# Minibinder substitutions against Anaeramoeba flamelloides profilin

This site on profilin from Anaeramoeba flamelloides sets greasy and polar chemistry side by side. Aromatic rings from two helices lie among serines, a threonine, a histidine and a lysine, so a binder has to cover nonpolar surface while accommodating groups that would otherwise bond to water.

Target sequence: MSWDSYVETSFVGSGHVSMGAIVGFAGNVWAQTKGMNLKPDEVQRIYEGFDDLGKLFNNGIVIGGVKYIFLGGGEFLKGKKGQDGVIVYKTKTALVIGIYKEGIQTGNCLSVCGKFADWLSDNGY

Starting binder, 63 residues: MTPEERELYMMLLMMFRIFVAAAEVDTGLKGKAAEDAALERMPPEQRKTFLRLRAKHQKEKNQ

A model of the two together, with the target as the first chain:
């Protein structure tokens, strides 16, 4: 079983994240669920966006070529595309990206991703 | 542990921690109670492997 299949089982199995990824700041994907199709330049722009929110307001959050309208940032980034949303947390070494679809509450996706990101940071990741 | 076992342990540890987060969200449980709930969420064969590798990891850490 691959890293991707374990992350698939984990995020989807949580009940609060429809698709997700753990990715290094340079775009090196640790693992991602099916259909994420993350590109290194997308990851780099998201990473840089934590320190330049204007770029995110201008360009949105783009994941696998899919553009989410940026709704605000800080400790995490939040974006929406229709009924779908994206949450991005930053750890010491990686981004934790969660996408939720219609039927999943934004707050629950945010909490699962945030708690996991906090654990990564607390453990040196 | 072998390099292969360390990699597998890390994958299962990440699954476990995501399931801990989910248990906390769903139930409000914390600490050991949330961890116990997370273990119950893990697929049975992966849970068994995780527990074996965690014990092996802990033994190496104590040496």
């Amino acid at each position: 079983m691959s890293w991707d299949s374990y992350v698939e089982t984990s995020f989807v199995g949580s009940g609060h994240v429809s698709m997700g990824a753990i990715v290094g700041f340079a775009g090196n994907v640790w693992a991602q669920t099916k259909g994420m199709n993350l590109k290194p330049d997308e990851v780099q722009r998201i990473y840089e966006g934590f320190d330049d929110l204007g770029k995110l307001f201008n360009n949105g959050i783009v994941i696998g070529g899919v553009k989410y309208i940026f709704l605000g940032g800080g400790e995490f980034l939040k974006g929406k595309k229709g009924q779908d949303g994206v949450i991005v947390y930053k750890t010491k070494t990686a981004l934790v990206i969660g996408i939720y679809k219609e039927g999943i509450q934004t707050g629950n996706c945010l909490s699962v991703c945030g708690k996991f990101a906090d654990w990564l940071s607390d453990n040196g990741y | 542990m072998t390099p292969e076992e360390r990699e597998l342990y890390m994958m299962l540890l990440m699954m476990f921690r995501i399931f801990v987060a989910a248990a906390e969200v769903d139930t409000g449980l914390k600490g050991k109670a949330a961890e116990d709930a997370a273990l119950e969420r893990m697929p049975p064969e992966q849970r068994k492997t995780f527990l074996r590798l965690r014990a092996k990891h802990q033994k190496e850490k104590n040496q």

The binder lays its first helix along the site, from target W3 and Y6 at one end to target H16 and K115 at the other. All structures and outcomes here come from computation, not from measured binding. Each design is built from and compared with the working design, the best one up to that point. Substitutions are always in the binder.

## A21M

When you put A21M into the binder, predicted affinity falls sharply. A21, in the first helix, sits against target V112 and K115. Methionine keeps both and reaches S111, but binder M14, M15 and R17 lose contact with target W3, S10 and F116 respectively. Despite some gains elsewhere, the longer side chain seems to unsettle the helix. The working design keeps A21.

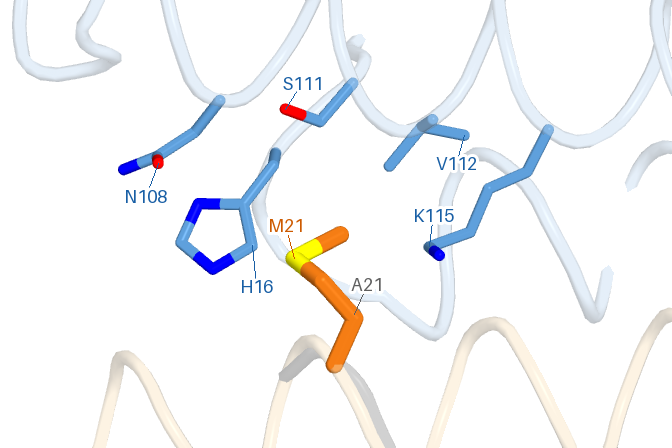
A21M near target S111, V112 and K115, with the old binder laid onto the new pose, the old side chain gray, the new one orange and target residues blue. Only one of the repeated predictions is pictured each time, with dashes for its possible hydrogen bonds; a bond that most other predictions lack is treated as absent in the text.

## Q46Y

For Q46Y, modelled binding is far worse. Q46, in the third helix, rests against target Y6. Tyrosine could in principle pair with that ring, yet the complex has no reliable placement. Crowding is possible but unconfirmed, and the substitution is dropped.

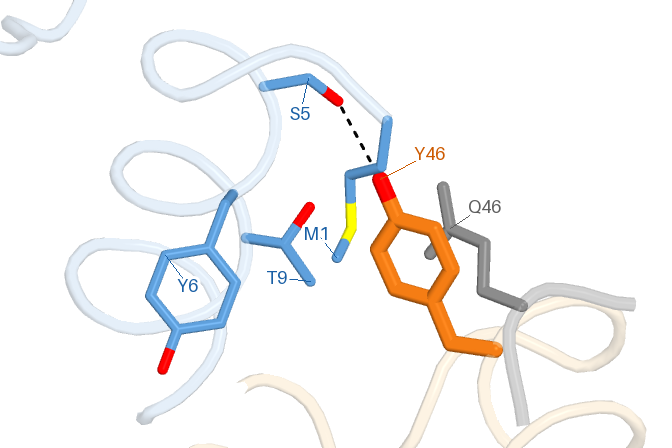
Q46Y beside target M1, S5, Y6 and T9.

## F19P + E24D + D26E

Following F19P + E24D + D26E, the predicted complex is much less stable. In the working design, F19 covers target T9, S10 and G13, E24 forms a salt bridge with target K115, and D26 hydrogen-bonds to target H16. The variant's position is uncertain. A mid-helix proline is a natural suspect, though both acids also change reach. None is kept.

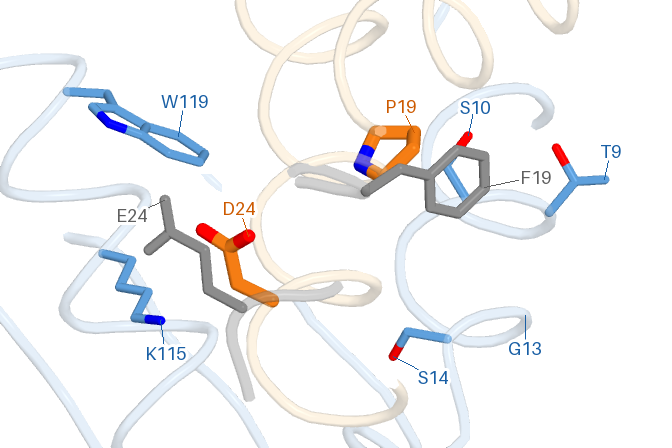
F19P and E24D with target T9, S10, G13 and K115.

## R17L + A21Q + E24W

R17L + A21Q + E24W greatly weakens predicted binding. R17 normally lies along target F116 and W119, while A21 and E24 both meet target K115. This design removes the salt-bridging acid and adds bulk nearby. With no dependable complex to inspect, the causes cannot be separated, and the set is discarded.

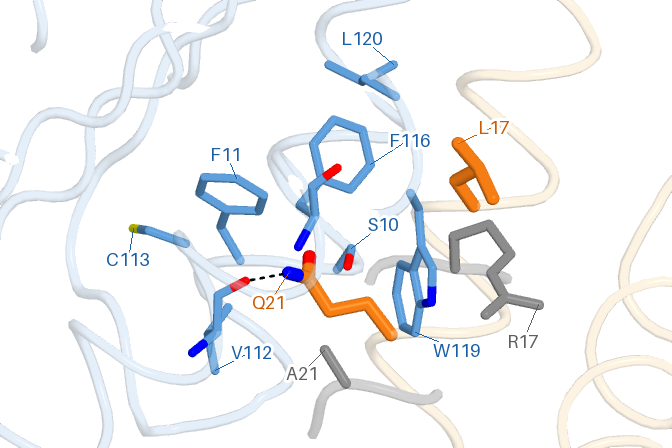
A21Q and R17L near target V112, F116 and W119.

## Q46I

With Q46I in the binder, expected affinity drops steeply. Isoleucine offers target Y6 a branched hydrocarbon in place of an amide, and the binder finds no convincing orientation. Together with Q46Y, this suggests that extra hydrophobic surface does not help here. The working design is unchanged.

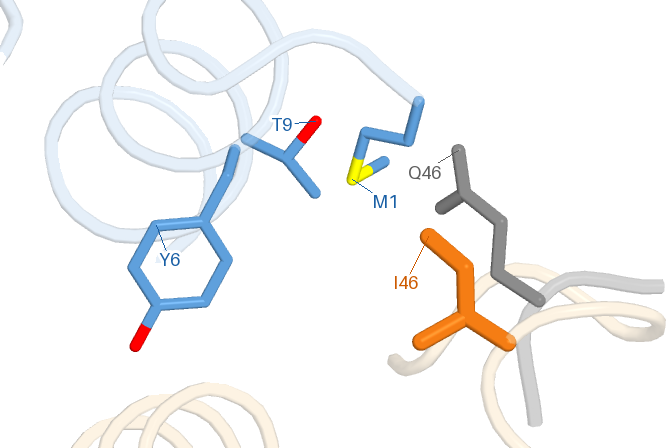
Q46I beside target M1, Y6 and T9.

## E7D + A21E + E24K

In the case of E7D + A21E + E24K, computed binding worsens greatly. E7 lies against target W3 and hydrogen-bonds to it, and aspartate has less reach. Position 21 grows and gains a charge, while K24 puts a positive charge where the partner of target K115 was. Any could contribute, but the arrangement is unresolved. All are left behind.

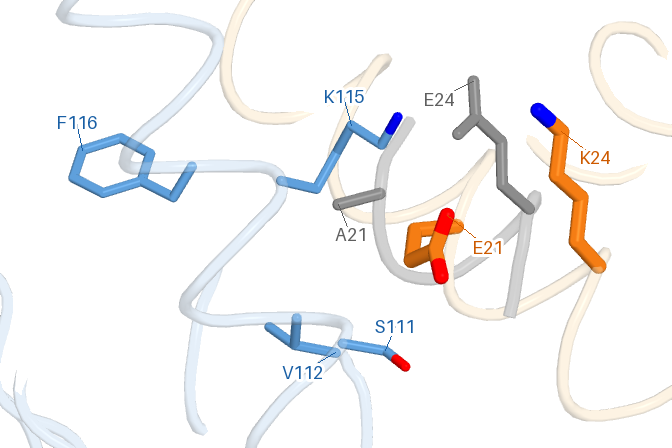
A21E and E24K near target S111, V112, K115 and F116.

## F19Y + Q46D + K59A

Following F19Y + Q46D + K59A, the complex is predicted to be more stable. Y19 still covers target S10 and G13, and now hydrogen-bonds to the backbone of T9. Binder R41, in the second helix, gains hydrogen bonds to the backbone of target G13 and S14. D46 only grazes target Y6, and position 59, in the third helix, has no steady contact before or after.

The new backbone bonds plausibly explain the gain, although this design alone cannot assign credit. All three substitutions enter the working design.

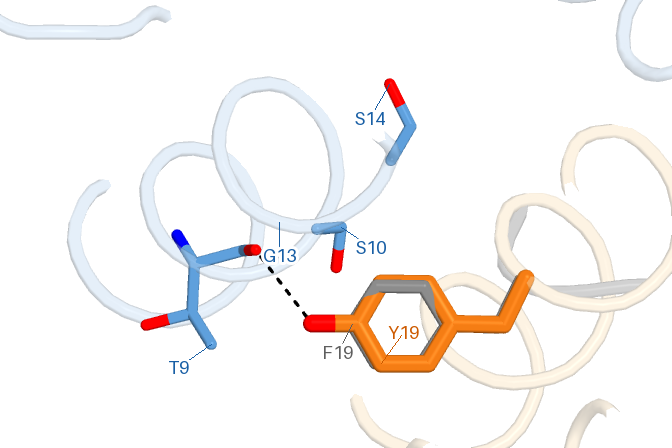
F19Y with target T9, S10, G13 and S14.

## M10L + L12F + R41F

M10L + L12F + R41F weakens modelled binding severely. L10 keeps target W3 but lacks methionine's contact with Y125. F12 meets target Y6 as leucine did, while binder L8 loses that ring. F41 cannot supply arginine's hydrogen bonds and has no lasting target contact. The losses span both ends of the site, and nothing carries forward.

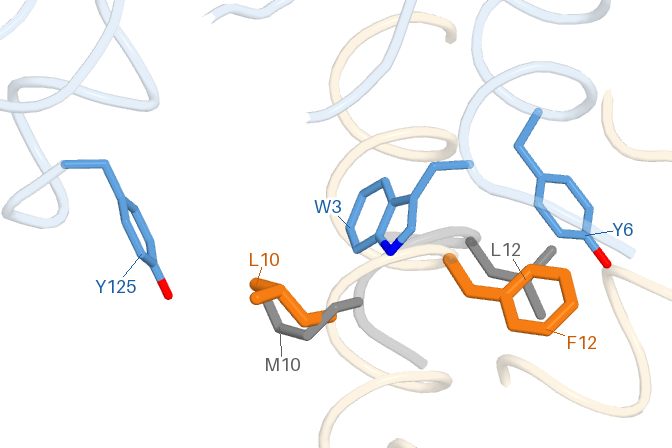
M10L and L12F with target W3, Y6 and Y125.

## L8M + R17A + I18L

When L8M + R17A + I18L goes into the binder, predicted affinity falls a long way. Each position keeps its target partners: Y6 for M8, F116 and W119 for A17, and S10, F11 and F116 for L18. Binder M15 and Y19 lose target S10, while M14 and D46 gain contacts. These mixed shifts do not clearly explain so large a loss. The set is dropped.

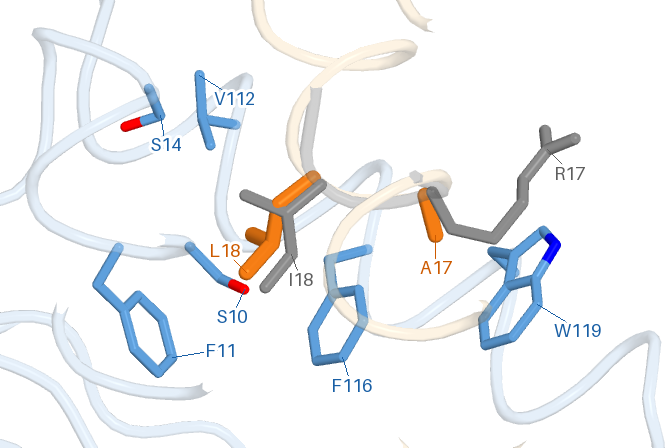
I18L and R17A near target S10, F11, F116 and W119.

## R17Q + Y19L + V25I

For R17Q + Y19L + V25I, predicted binding worsens. Q17 holds target W119 but loses F116. L19 gives up the backbone hydrogen bond and only brushes the target. V25 nestles among target H16, N108, S111, V112 and K115, whereas I25 keeps just H16 and N108. Each position appears to fit less closely, and the working design stands.

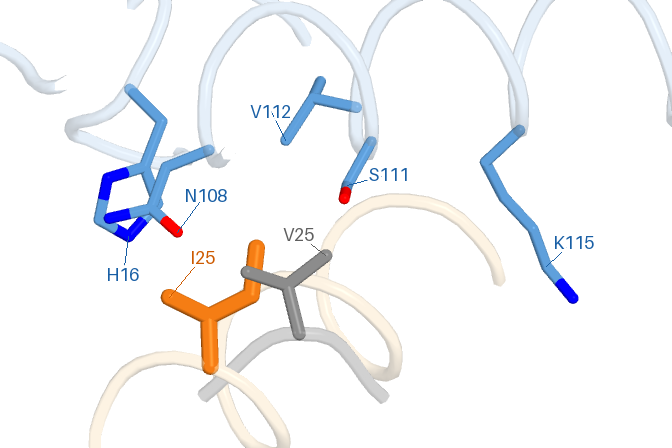
V25I with target H16, N108, S111, V112 and K115.

## Y19F

Following the reversion Y19F, the modelled complex is far less stable. Phenylalanine touches target T9, S10, G13 and S14, but has no hydroxyl to bond to the T9 backbone. Binder M14 also loses target W3. This isolates the hydroxyl as important in the working design, probably because it anchors the ring to a polar patch. Y19 stays.

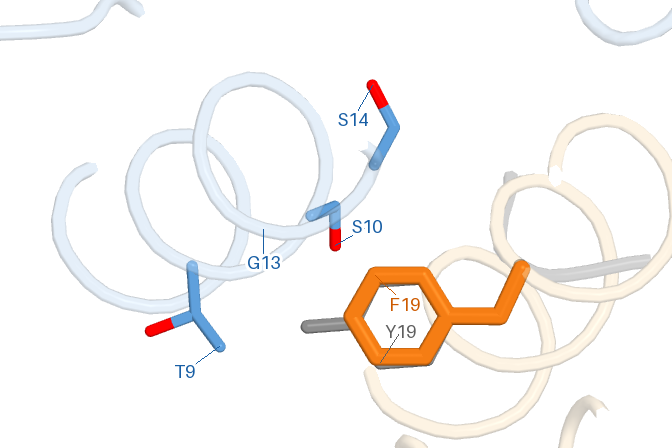
Y19F with target T9, S10, G13 and S14.

## L13M

L13M leaves predicted binding about where it is. Both side chains lie against target W119, with no other contact changing. This ring seems to accept either aliphatic partner. With no clear gain, the working design retains L13.

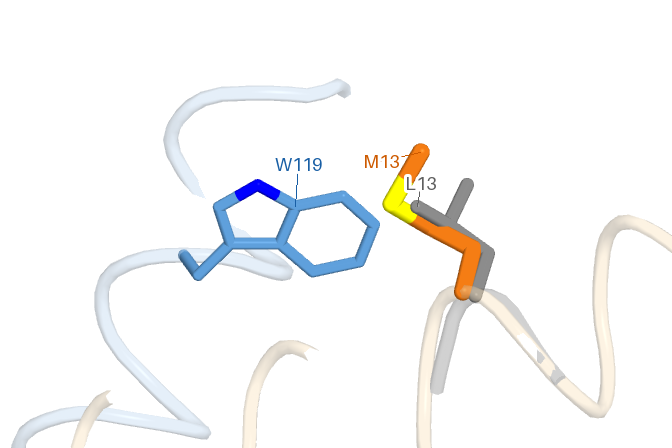
L13M beside target W119.

## E24D

When you put E24D alone into the binder, expected affinity falls heavily. Glutamate runs alongside target K115 and pairs with its charge. Aspartate has the same charge but is one methylene shorter and less favorable in a helix. Either difference could matter, since the variant cannot be placed reliably. E24 remains.

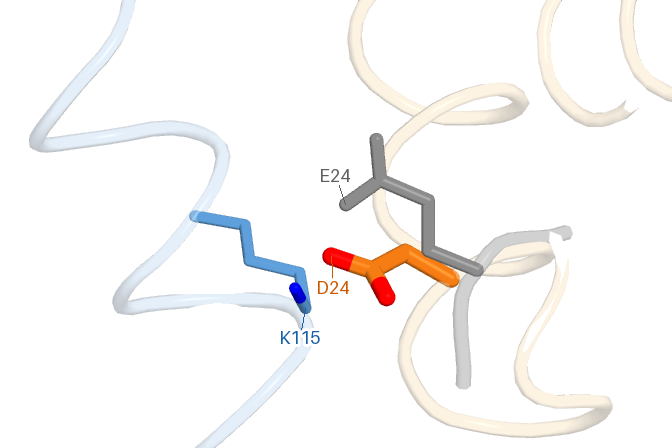
E24D near target K115, with the variant laid onto the earlier design's pose.

## I18A

With I18A, computed binding is much worse. I18 spans target S10, F11 and F116, linking the two target helices. Alanine would probably leave a gap in this largely nonpolar center, although no trustworthy geometry emerges to confirm it. I18 is retained.

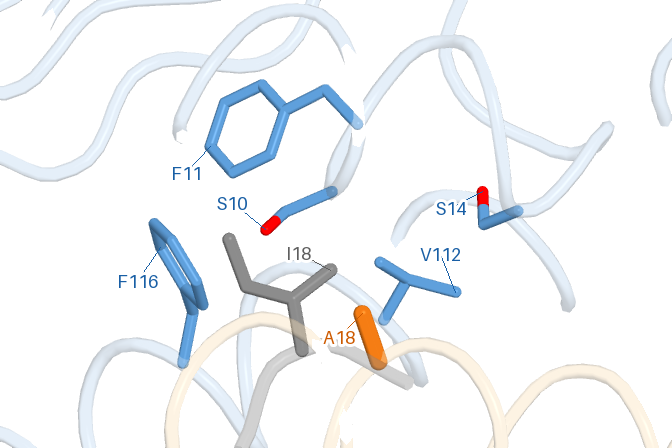
I18A with target S10, F11, S14, V112 and F116.

## Y19W + E24Q + R41M

Following Y19W + E24Q + R41M, predicted stability drops markedly. W19 covers target S10, G13 and S14 without the bond to T9. Neutral Q24 loses the salt bridge and scarcely meets target K115, and M41 loses arginine's backbone bonds. Binder E7 also loses its hydrogen bond to target W3. New nonpolar contacts from binder M14 apparently cannot compensate, and the set is discarded.

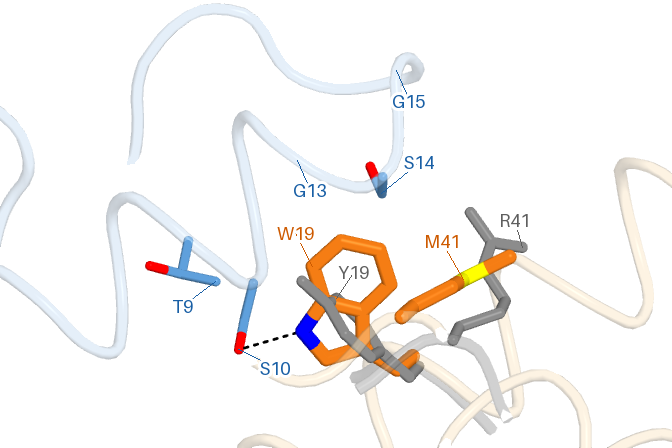
Y19W and R41M near target T9, S10, G13 and S14.

## L8V + R41L + P43W

L8V + R41L + P43W greatly weakens expected binding. The shorter V8 no longer holds target Y6, and L41 lacks the bonds to target G13 and S14. Loop residue P43 skims target T9, but tryptophan makes no steady contact despite its size. All three positions disengage, which probably accounts for the loss. None is kept.

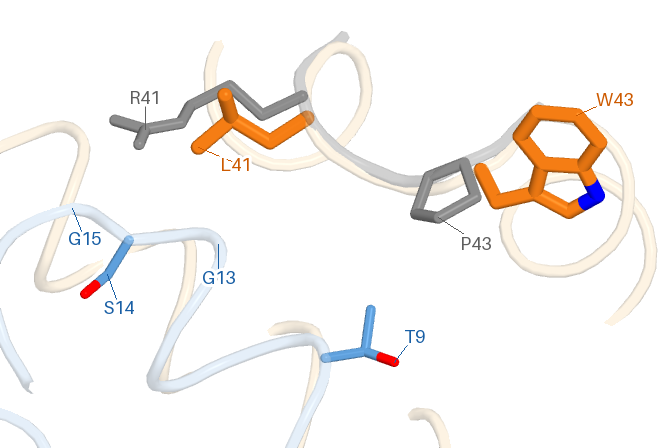
R41L and P43W near target T9, G13, S14 and G15.

## V25I

With V25I on its own, modelled affinity falls sharply. Isoleucine again keeps target H16 and N108 while losing S111, V112 and K115. Farther along the helix, binder E7 and M14 lose close contact with target W3, though R17 gains a salt bridge to target D122. One extra methylene seems enough to shift the helix. V25 stays.

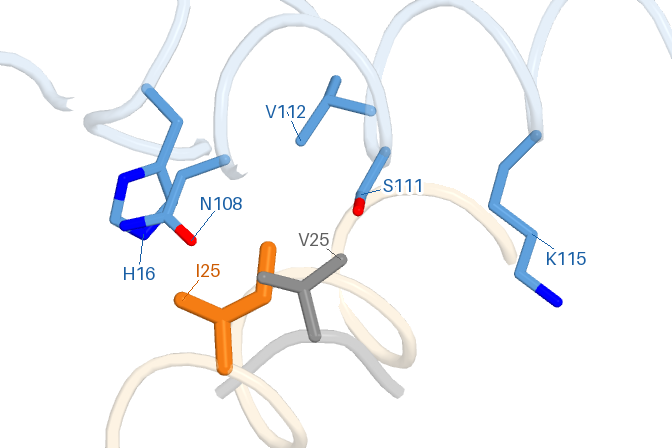
V25I with target H16, N108, S111, V112 and K115.

## M14F

For M14F, predicted binding improves. M14, in the first helix, touches target W3 and F116. Phenylalanine keeps both and adds W119, L120 and the strand residues I22 and W30. Its broad, rigid ring appears to fill an aromatic-rich pocket that methionine only partly occupies. F14 joins the working design.

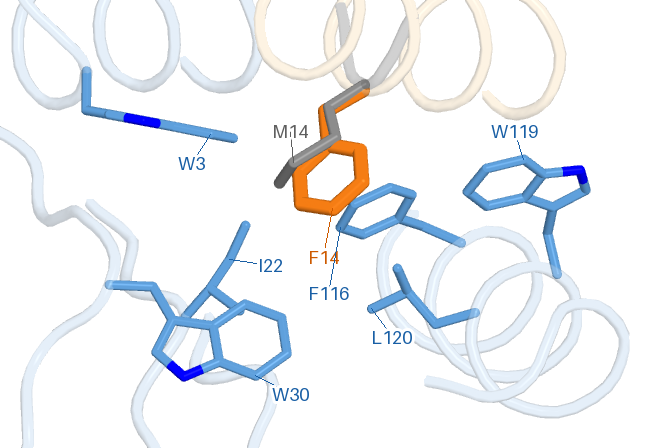
M14F among target W3, I22, W30, F116, W119 and L120.

## L12A + M15D + D46K

Following L12A + M15D + D46K, the computed complex is far less stable. L12 and M15 both cover target Y6, with M15 extending to T9 and S10, while D46 is marginal. Trimming one side chain and charging the other would strip nonpolar cover from Y6, but the pose is too uncertain to assign a cause. The set is not kept.

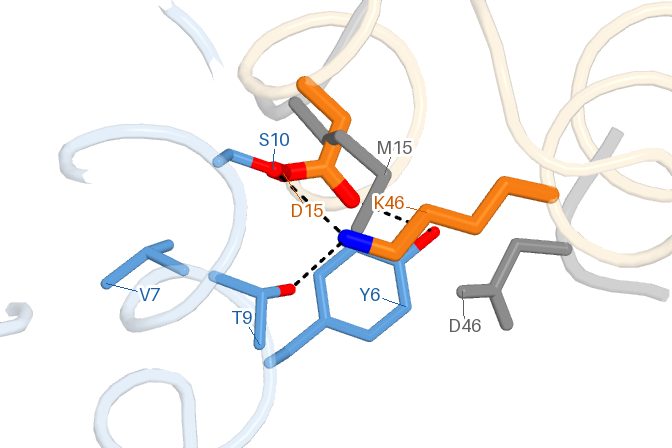
M15D and D46K near target Y6, V7, T9 and S10.

## The resulting binder

The best design overall carries M14F + F19Y + Q46D + K59A. It has a confidently modelled interface and is predicted to bind far better than the starting binder.

Final sequence: MTPEERELYMMLLFMFRIYVAAAEVDTGLKGKAAEDAALERMPPEDRKTFLRLRAKHQAEKNQ

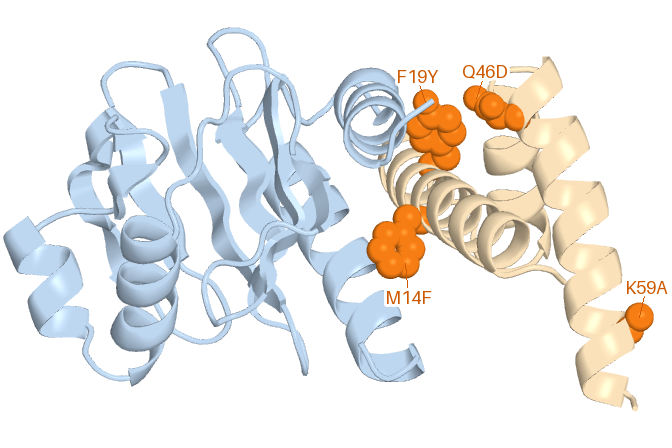
The whole final complex, with the target pale blue, the binder pale orange and side chains that differ from the start as orange spheres.

## What this target wants

The predictions favor a helix with a well-filled nonpolar center. Phenylalanine suits binder position 14, in the pocket around target W3, W30 and F116, and isoleucine suits position 18. Binder L8, M11, L12 and M15 cover target Y6, while position 13 accepts leucine or methionine against target W119.

At the edges, the predictions favor precisely placed polar groups: tyrosine at binder position 19 for the target T9 backbone, and glutamate at 24 for target K115. Binder R41 bonds to the target backbone, and every design replacing it fares worse, though always alongside other substitutions. Binder E7 and D26 add hydrogen bonds whose individual value is untested.

Near target V112 and K115, the models prefer small binder residues, alanine at 21 and valine at 25. They argue against adding bulk there, shrinking I18, shortening E24, removing the Y19 hydroxyl, or placing tyrosine or isoleucine at position 46.